The binder covers a patch of a bacterial monooxygenase formed by two helical stretches and the loops beside them, where small and aliphatic side chains lie among charged ones.

Target sequence: MTEGPTLLIFDFPARPPGGPEQVAALRALAKDIAAEPGLLWKIWTESAEEKRAGGVYLFRSRAAAEAYHARHAARLAKAGITEIEATYRDVNETLSRVTRAPLG

The binder is an antibody Fv with a heavy chain (HC) and a light chain (LC).

Starting design: VH: QVQLVQSGAEVKKPGASVKVSCKAFGYTFTDYFIHWVRQAPGQGLEWVGWIRPYDGETRYAQKFQGRVTMTRDTSISTAYMELSRLRSDDTAVYYCARGALYIQLFAFDYWGQGTMVTVSS VL: DIQMTQSPSSVSASVGDRVTIACQASQSIENYLNWYQQRPGKAPQLLIYKASNLQSGVPSRFSGSGSGTDFTLTINSLQPEDFATYYCQQDYDLPFTFGGGTKLEIK

Predicted starting complex, target first:
Amino acid sequence: MTEGPTLLIFDFPARPPGGPEQVAALRALAKDIAAEPGLLWKIWTESAEEKRAGGVYLFRSRAAAEAYHARHAARLAKAGITEIEATYRDVNETLSRVTRAPLG
Amino acid sequence: QVQLVQSGAEVKKPGASVKVSCKAFGYTFTDYFIHWVRQAPGQGLEWVGWIRPYDGETRYAQKFQGRVTMTRDTSISTAYMELSRLRSDDTAVYYCARGALYIQLFAFDYWGQGTMVTVSS
Amino acid sequence: DIQMTQSPSSVSASVGDRVTIACQASQSIENYLNWYQQRPGKAPQLLIYKASNLQSGVPSRFSGSGSGTDFTLTINSLQPEDFATYYCQQDYDLPFTFGGGTKLEIK
């Protein structure tokens, strides 16, 4: 059974990247994430004020989102980031298209 | 030019402690992990742990847990590794090395020159 | 802990030869495998990261391949400066672990 598009929202303690070297390192990660199976897009989110980082992802299916969740959580844990808030939402496709959401 | 410069060689007796320093140059110290890796004479490489300098978080290999403490002083861009209750099999060159922050790859792209620690009675 | 096994432990080769060094992980590490060169009396230097990516400044005669459990470092057209010990290292899971090393002697 194929599920419809799934929104995954990550939010975790971290500060936004600092200088150009750190941004360049994150570009390499972004290329890896861009190749994630079933990913349609990611919006990278940050709050320097709250010392949080994260992302909003649209996946083709719930299963694709869950596989990514496990992989990315493992990456973050190696860096000492273990307090990840992850939220899943189904997408109301009809209404989202009215407001021009890029659902692919 | 990225550079990691370590403190000089140490000779210690069993049961003592040693503290090795690693001063970073040429990059933003708080943007990268500092790893510690040791190499016994004629032997291979062994990861000891990492410190995340911007907040001081650490992870240690389990065999060193309870004997190693990693700290840093961000005002002078310096990381430290202290190893206590030294034994003769702690005799090794201790390296600090830089690893990327915020990426899944923990390749060590720049290394200090190493600090020889000799433990003998 | 993920154990990394290198073979051979040593190899003697001539300038211009092609040398292949193998590294095997005790479980799948996907492509989270790095290679280092250590010249005598010196700190290690990163050659290859993520199995097959050349670090900046590393000559193109070095290449890496493999995924899962079996990995290979290849040196094409061996040069005198390639006399060193080579280590693989996994960064898939903590603790990060190294292979036992392969000593390359140039003759």

Numbering is sequential along each chain and follows no antibody scheme. Binder residues carry an HC or LC label, and unlabelled residues belong to the target. All structures and effects are computed, not measured, each effect reflecting a prediction of interface quality.

In the starting design, HC T30 and HC Y54 meet target R15, while HC F33, HC W50, HC R52 and HC F106 gather around K78 to G80 at the end of one helix. CDR-H3 also reaches L26 and L29 on the other helix, where LC K50 pairs with D32. Each variant is made from, and compared with, the best design so far, termed the template.

## HC Y54E

With HC Y54E in CDR-H2, predicted affinity rises. The tyrosine rests against target R15, and glutamate keeps that contact while adding salt bridges to R15 and K51. Charge complementarity is a likely cause, although the pose also shifts, bringing HC Q104 and HC F106 onto R75. This variant becomes the template.

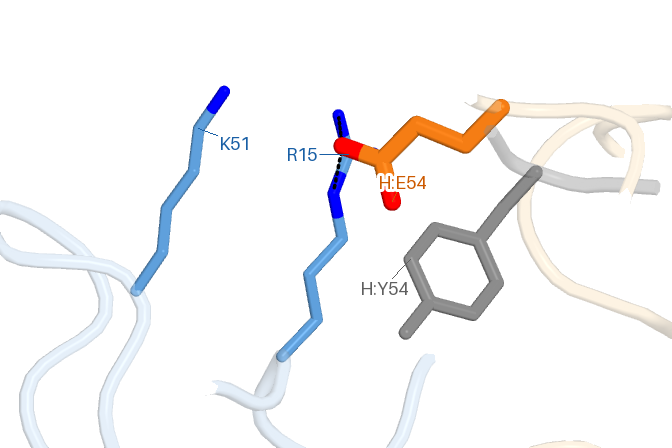
HC Y54E beside target R15 and K51, with the old side chain gray, the new one orange and target residues blue. In every panel, a dashed line is a polar contact in that particular model; some don't hold up in repeat predictions, and the text doesn't count them.

## HC F106I

HC F106I, in CDR-H3, comes out far behind in the prediction. The phenylalanine lies across target R75, K78 and A79, whereas the isoleucine variant cannot be placed reliably. Hydrophobicity alone seems insufficient here, perhaps because a branched side chain cannot cover the helix as a flat ring does.

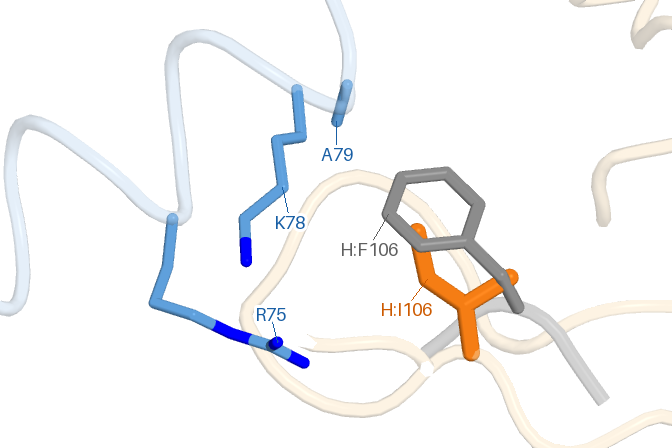
HC F106I with target R75, K78 and A79.

## HC F106D

Predicted affinity falls sharply with HC F106D. Aspartate might seem a match for target R75 and K78, yet no dependable pose emerges. Together with the isoleucine result, this suggests that the site needs the ring's broad packing surface more than an opposite charge.

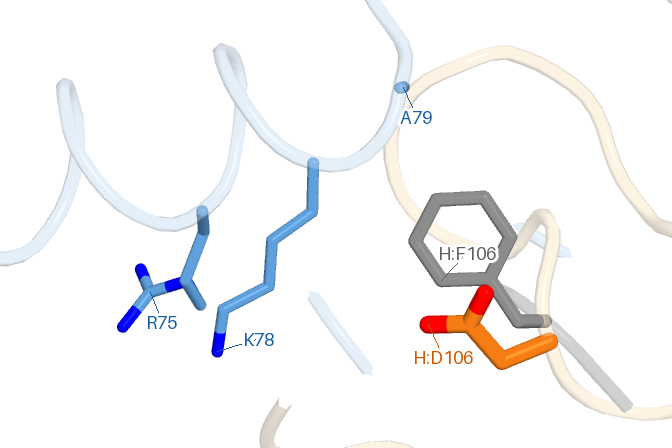
HC F106D with target R75, K78 and A79.

## HC D31T

HC D31T in CDR-H1 leaves predicted binding essentially unchanged. The aspartate's salt bridge to target R15 gives way to threonine packing against Q22. Elsewhere, LC E30 gains a salt bridge to R71 while HC E54 loses its bridge to K51. The exchanges appear to cancel, and the template keeps aspartate.

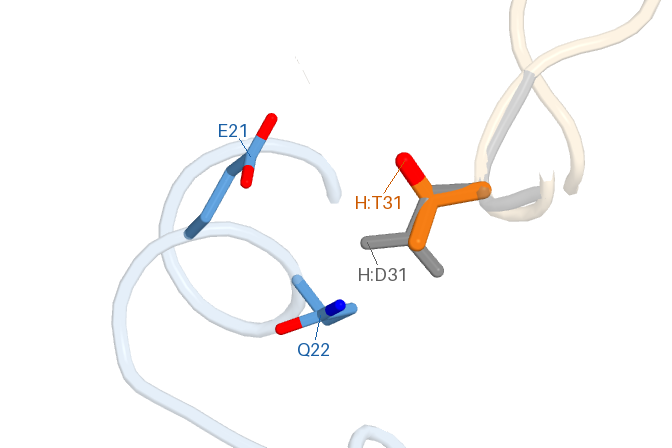
HC D31T near target E21 and Q22, with the old binder superimposed on the new pose.

## LC D93W

For LC D93W in CDR-L3, predicted affinity is much lower. The aspartate both lies against target K78 and forms a salt bridge with it, while the tryptophan variant has no well-defined binding mode. Lost charge pairing, added bulk or both could be responsible.

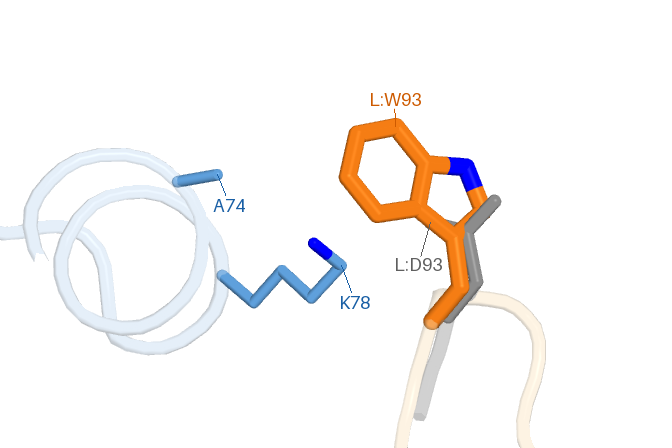
LC D93W near target A74 and K78, with the variant superimposed on the template's pose.

## LC Y49P

Predicted binding is reduced by the framework substitution LC Y49P. Tyrosine sits against target A25, but proline makes no lasting contact with the target. Besides removing the ring, proline restricts the backbone and may disturb the adjacent CDR-L2.

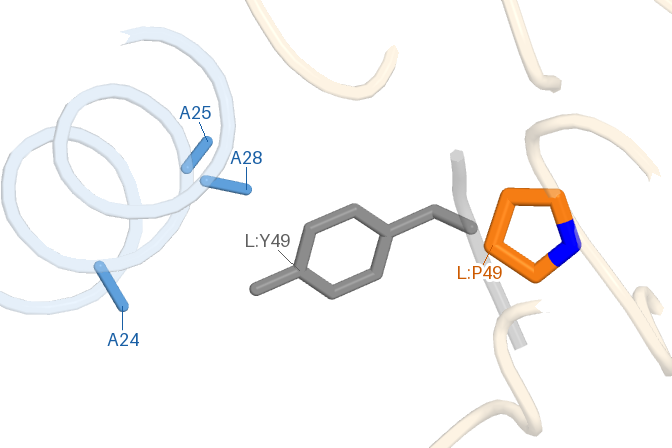
LC Y49P with target A24, A25 and A28.

## HC W50F

HC W50F in CDR-H2 lowers predicted affinity greatly. Tryptophan hydrogen-bonds to the backbone of target K78 and packs against A79; with phenylalanine, the placement of the binder becomes uncertain. Phenylalanine is smaller and lacks the indole NH, so aromatic character alone probably cannot hold this helix end.

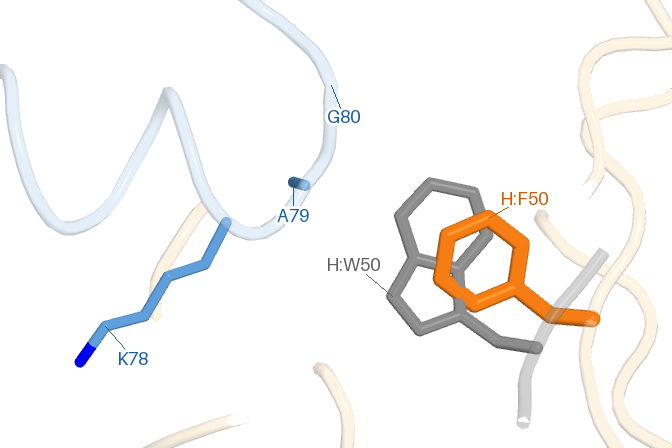
HC W50F with target K78, A79 and G80.

## HC Y32S

HC Y32S in CDR-H1 comes out about level in the prediction. The tyrosine packs against and hydrogen-bonds to target Q22, whereas serine has no stable contact. This interaction seems dispensable here, or is offset by a new hydrogen bond from HC R52 to the G80 backbone. The template retains tyrosine.

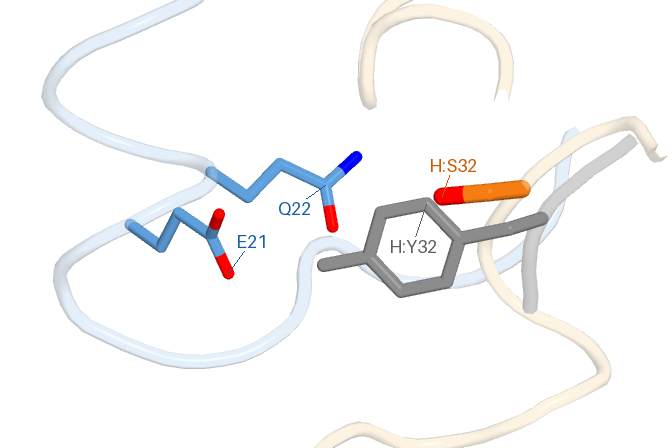
HC Y32S with target E21 and Q22.

## HC I103F

With HC I103F in CDR-H3, predicted binding is strongly reduced. Isoleucine contacts target F12, a strand residue, and the phenylalanine variant yields no trustworthy complex. Although the neighbor is hydrophobic, there may be too little room for a rigid ring.

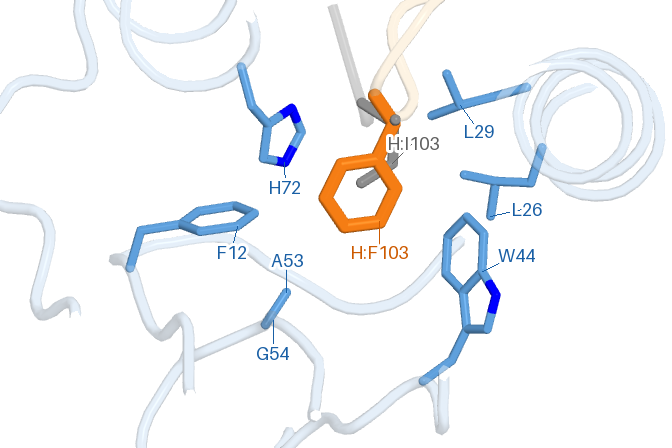
HC I103F superimposed on the template's pose, among target F12, L26, L29, W44, A53, G54 and H72.

## HC A100I

HC A100I in CDR-H3 comes out ahead in the prediction. Alanine has no consistent target contact, and isoleucine only grazes Q22 and A25. However, HC L101 and HC L105 now both pack against L29, so the benefit may be indirect, arising from how the loop sits on the helix. The substitution joins HC Y54E in the template.

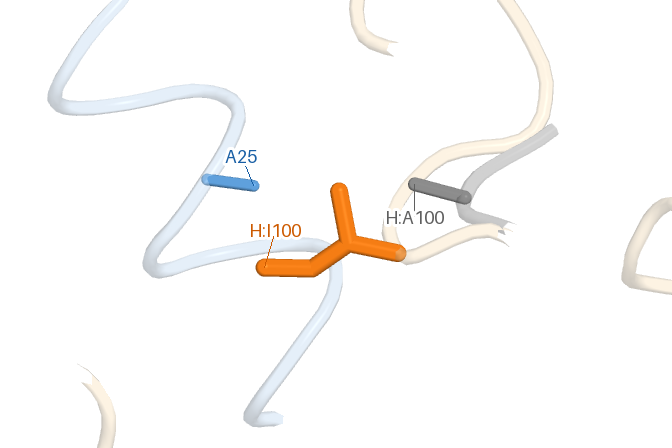
HC A100I with target A25.

## LC Y92W

Predicted affinity falls with LC Y92W in CDR-L3. The tyrosine residue hydrogen-bonds through its backbone to target R75 and K78, and tryptophan keeps only the bond to R75. HC L101 also leaves L29, and HC D109 approaches the like-charged E21. The larger ring may nudge the interface out of register.

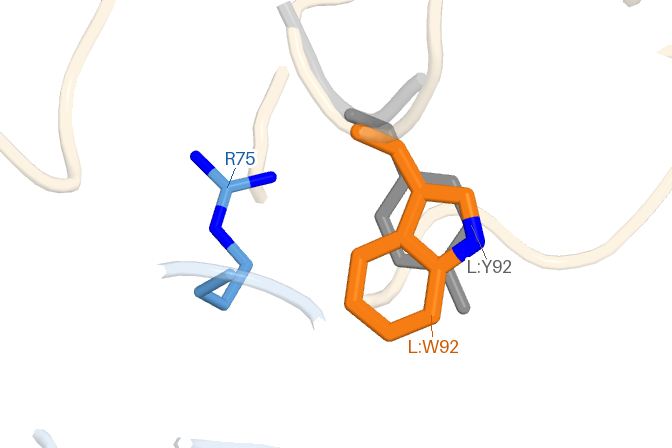
LC Y92W with target R75.

## HC I103G

Predicted affinity is much higher with HC I103G. Isoleucine packs against target F12, L76 and I81, whereas glycine only brushes R75, L76, A79 and I81. Meanwhile, HC Q104 reaches F12 and the HC I100 backbone gains a hydrogen bond to Q22. Glycine's small size or backbone freedom plausibly lets its neighbors settle more closely. The template is now HC Y54E+A100I+I103G.

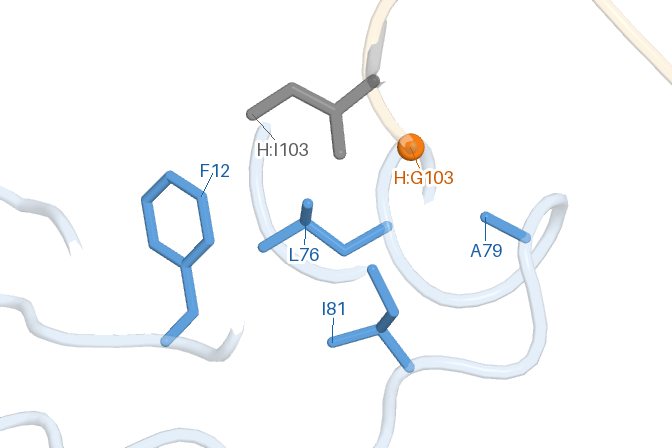
HC I103G with target F12, L76, A79 and I81.

## HC R98Y

HC R98Y, at the base of CDR-H3, falls far behind in the prediction. Arginine scarcely reaches target Q22, and tyrosine forms a hydrogen bond to it. Yet the bonds from HC I100 to Q22 and from HC W50 to K78 disappear, as does the packing of HC F106 against R75. The local gain apparently costs more elsewhere.

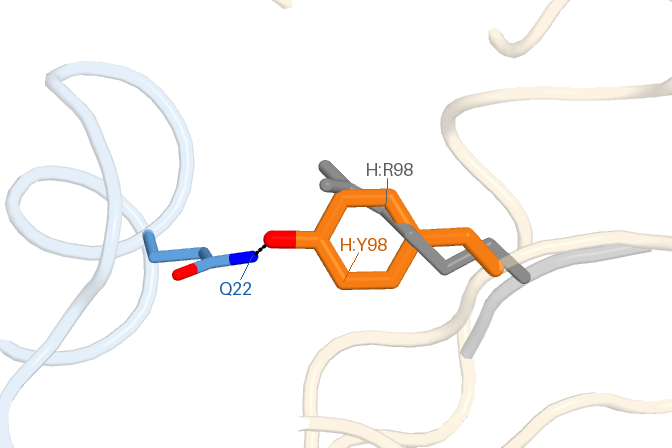
HC R98Y with target Q22.

## HC D55R

Predicted binding is greatly reduced by HC D55R in CDR-H2. Neither residue engages the target consistently, so the contacts do not explain the result. One possibility is that reversing the charge beside HC E54 makes the loop less compatible with target R15.

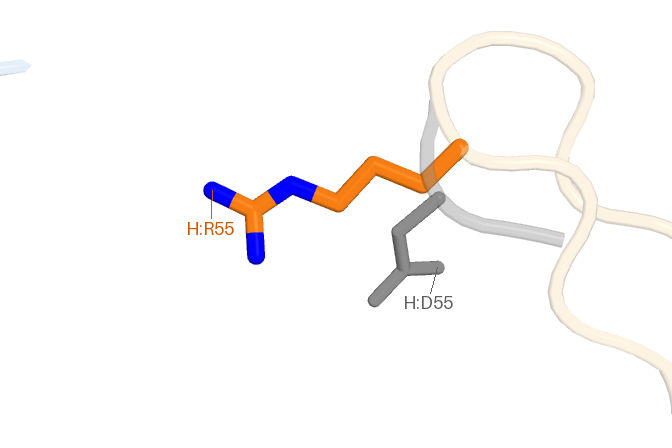
HC D55R, with no target residue close enough to be drawn.

## HC G103L

With HC G103L, predicted affinity drops steeply. Leucine replaces glycine's glancing contacts with packing against target F12, A14, L76 and I81. In exchange, HC Q104 loses F12, HC Y102 loses A14 and HC I100 loses its bond to Q22. The side chain appears to compete with its own neighbors for the surface.

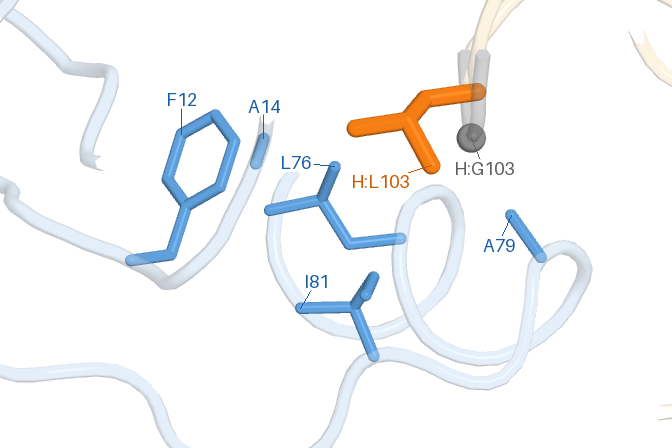
HC G103L with target F12, A14, L76, A79 and I81.

## HC G103W

HC G103W has a far lower predicted affinity than the template. Where glycine skims the surface, tryptophan reaches target F12, A14, L26, A53 and L76. Again HC Q104 leaves F12 and the HC I100 bond to Q22 is lost, suggesting that the fit of the whole loop outweighs the burial of one side chain.

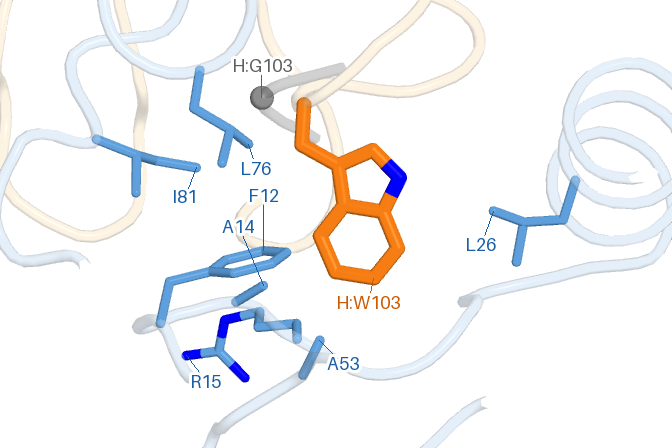
HC G103W with target F12, A14, R15, L26, A53, L76 and I81.

## HC Q104D

Predicted affinity falls a long way with HC Q104D in CDR-H3. Both residues make a backbone hydrogen bond to target R75, but glutamine packs against F12 and L29 while aspartate lies against R75 instead. A shorter, charged side chain probably suits that nonpolar patch poorly.

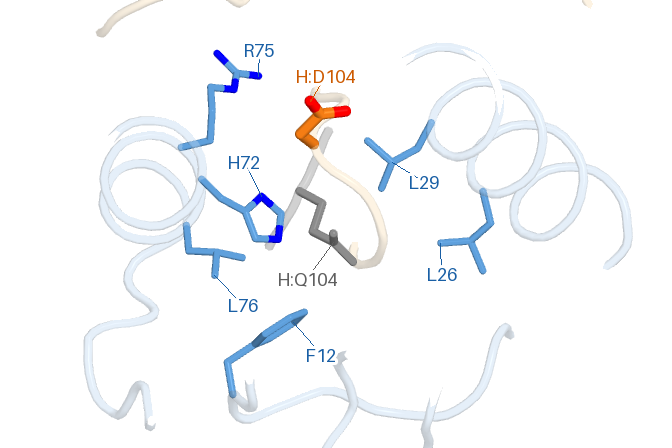
HC Q104D with target F12, L26, L29, H72, R75 and L76.

## HC I100P

HC I100P comes out far behind in the prediction. Proline packs against target Q22 and A25, but isoleucine's backbone hydrogen bond to Q22 is gone. The pose shifts, and HC Y32 and HC L101 also lose interactions with Q22. Proline lacks an amide NH and constrains the chain, either of which could unseat the loop.

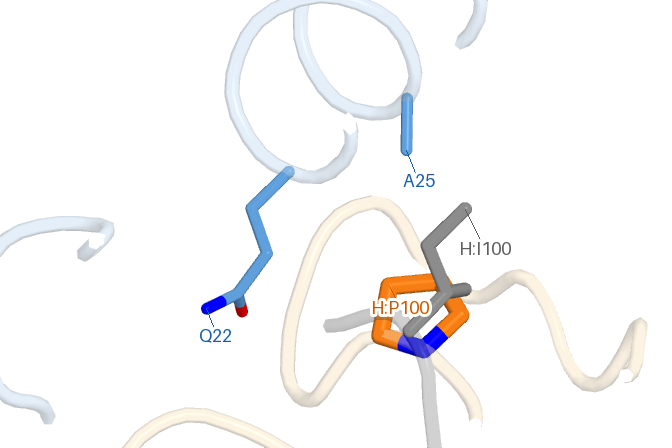
HC I100P with target Q22 and A25.

## The resulting design and the preferences of the target

The best design overall is HC Y54E+A100I+I103G. Its predicted affinity is far higher than that of the starting design, and its interface is modelled with confidence.

Final design: VH: QVQLVQSGAEVKKPGASVKVSCKAFGYTFTDYFIHWVRQAPGQGLEWVGWIRPEDGETRYAQKFQGRVTMTRDTSISTAYMELSRLRSDDTAVYYCARGILYGQLFAFDYWGQGTMVTVSS VL: DIQMTQSPSSVSASVGDRVTIACQASQSIENYLNWYQQRPGKAPQLLIYKASNLQSGVPSRFSGSGSGTDFTLTINSLQPEDFATYYCQQDYDLPFTFGGGTKLEIK

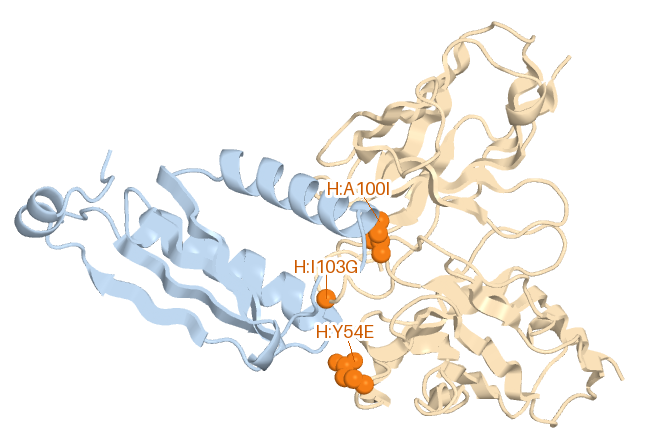
The whole final complex, with the target pale blue, the binder pale orange and the side chains that differ from the start as orange spheres.

The predictions favor a binder that covers the helix end from target R75 to G80 with particular aromatics: tryptophan at HC 50, which supplies a hydrogen bond as well as packing, and phenylalanine at HC 106. They favor acidic partners for the target's basic side chains, with glutamate at HC 54 facing R15 and aspartate at LC 93 facing K78. Tyrosine is preferred to proline at LC 49 and to tryptophan at LC 92, while HC 31 and HC 32 tolerate the small polar replacements tested.

Within CDR-H3, the preferred arrangement is isoleucine at HC 100, with its backbone bonded to Q22, glycine at HC 103, and glutamine at HC 104 lying against F12 and L29. The predictions argue against bulk at HC 103, proline at HC 100, and aspartate at HC 104 or HC 106. They also discourage treating residues with little direct contact, such as HC D55 and HC R98, as free to change. On this surface, a new contact appears worthwhile only if the surrounding loops keep their fit.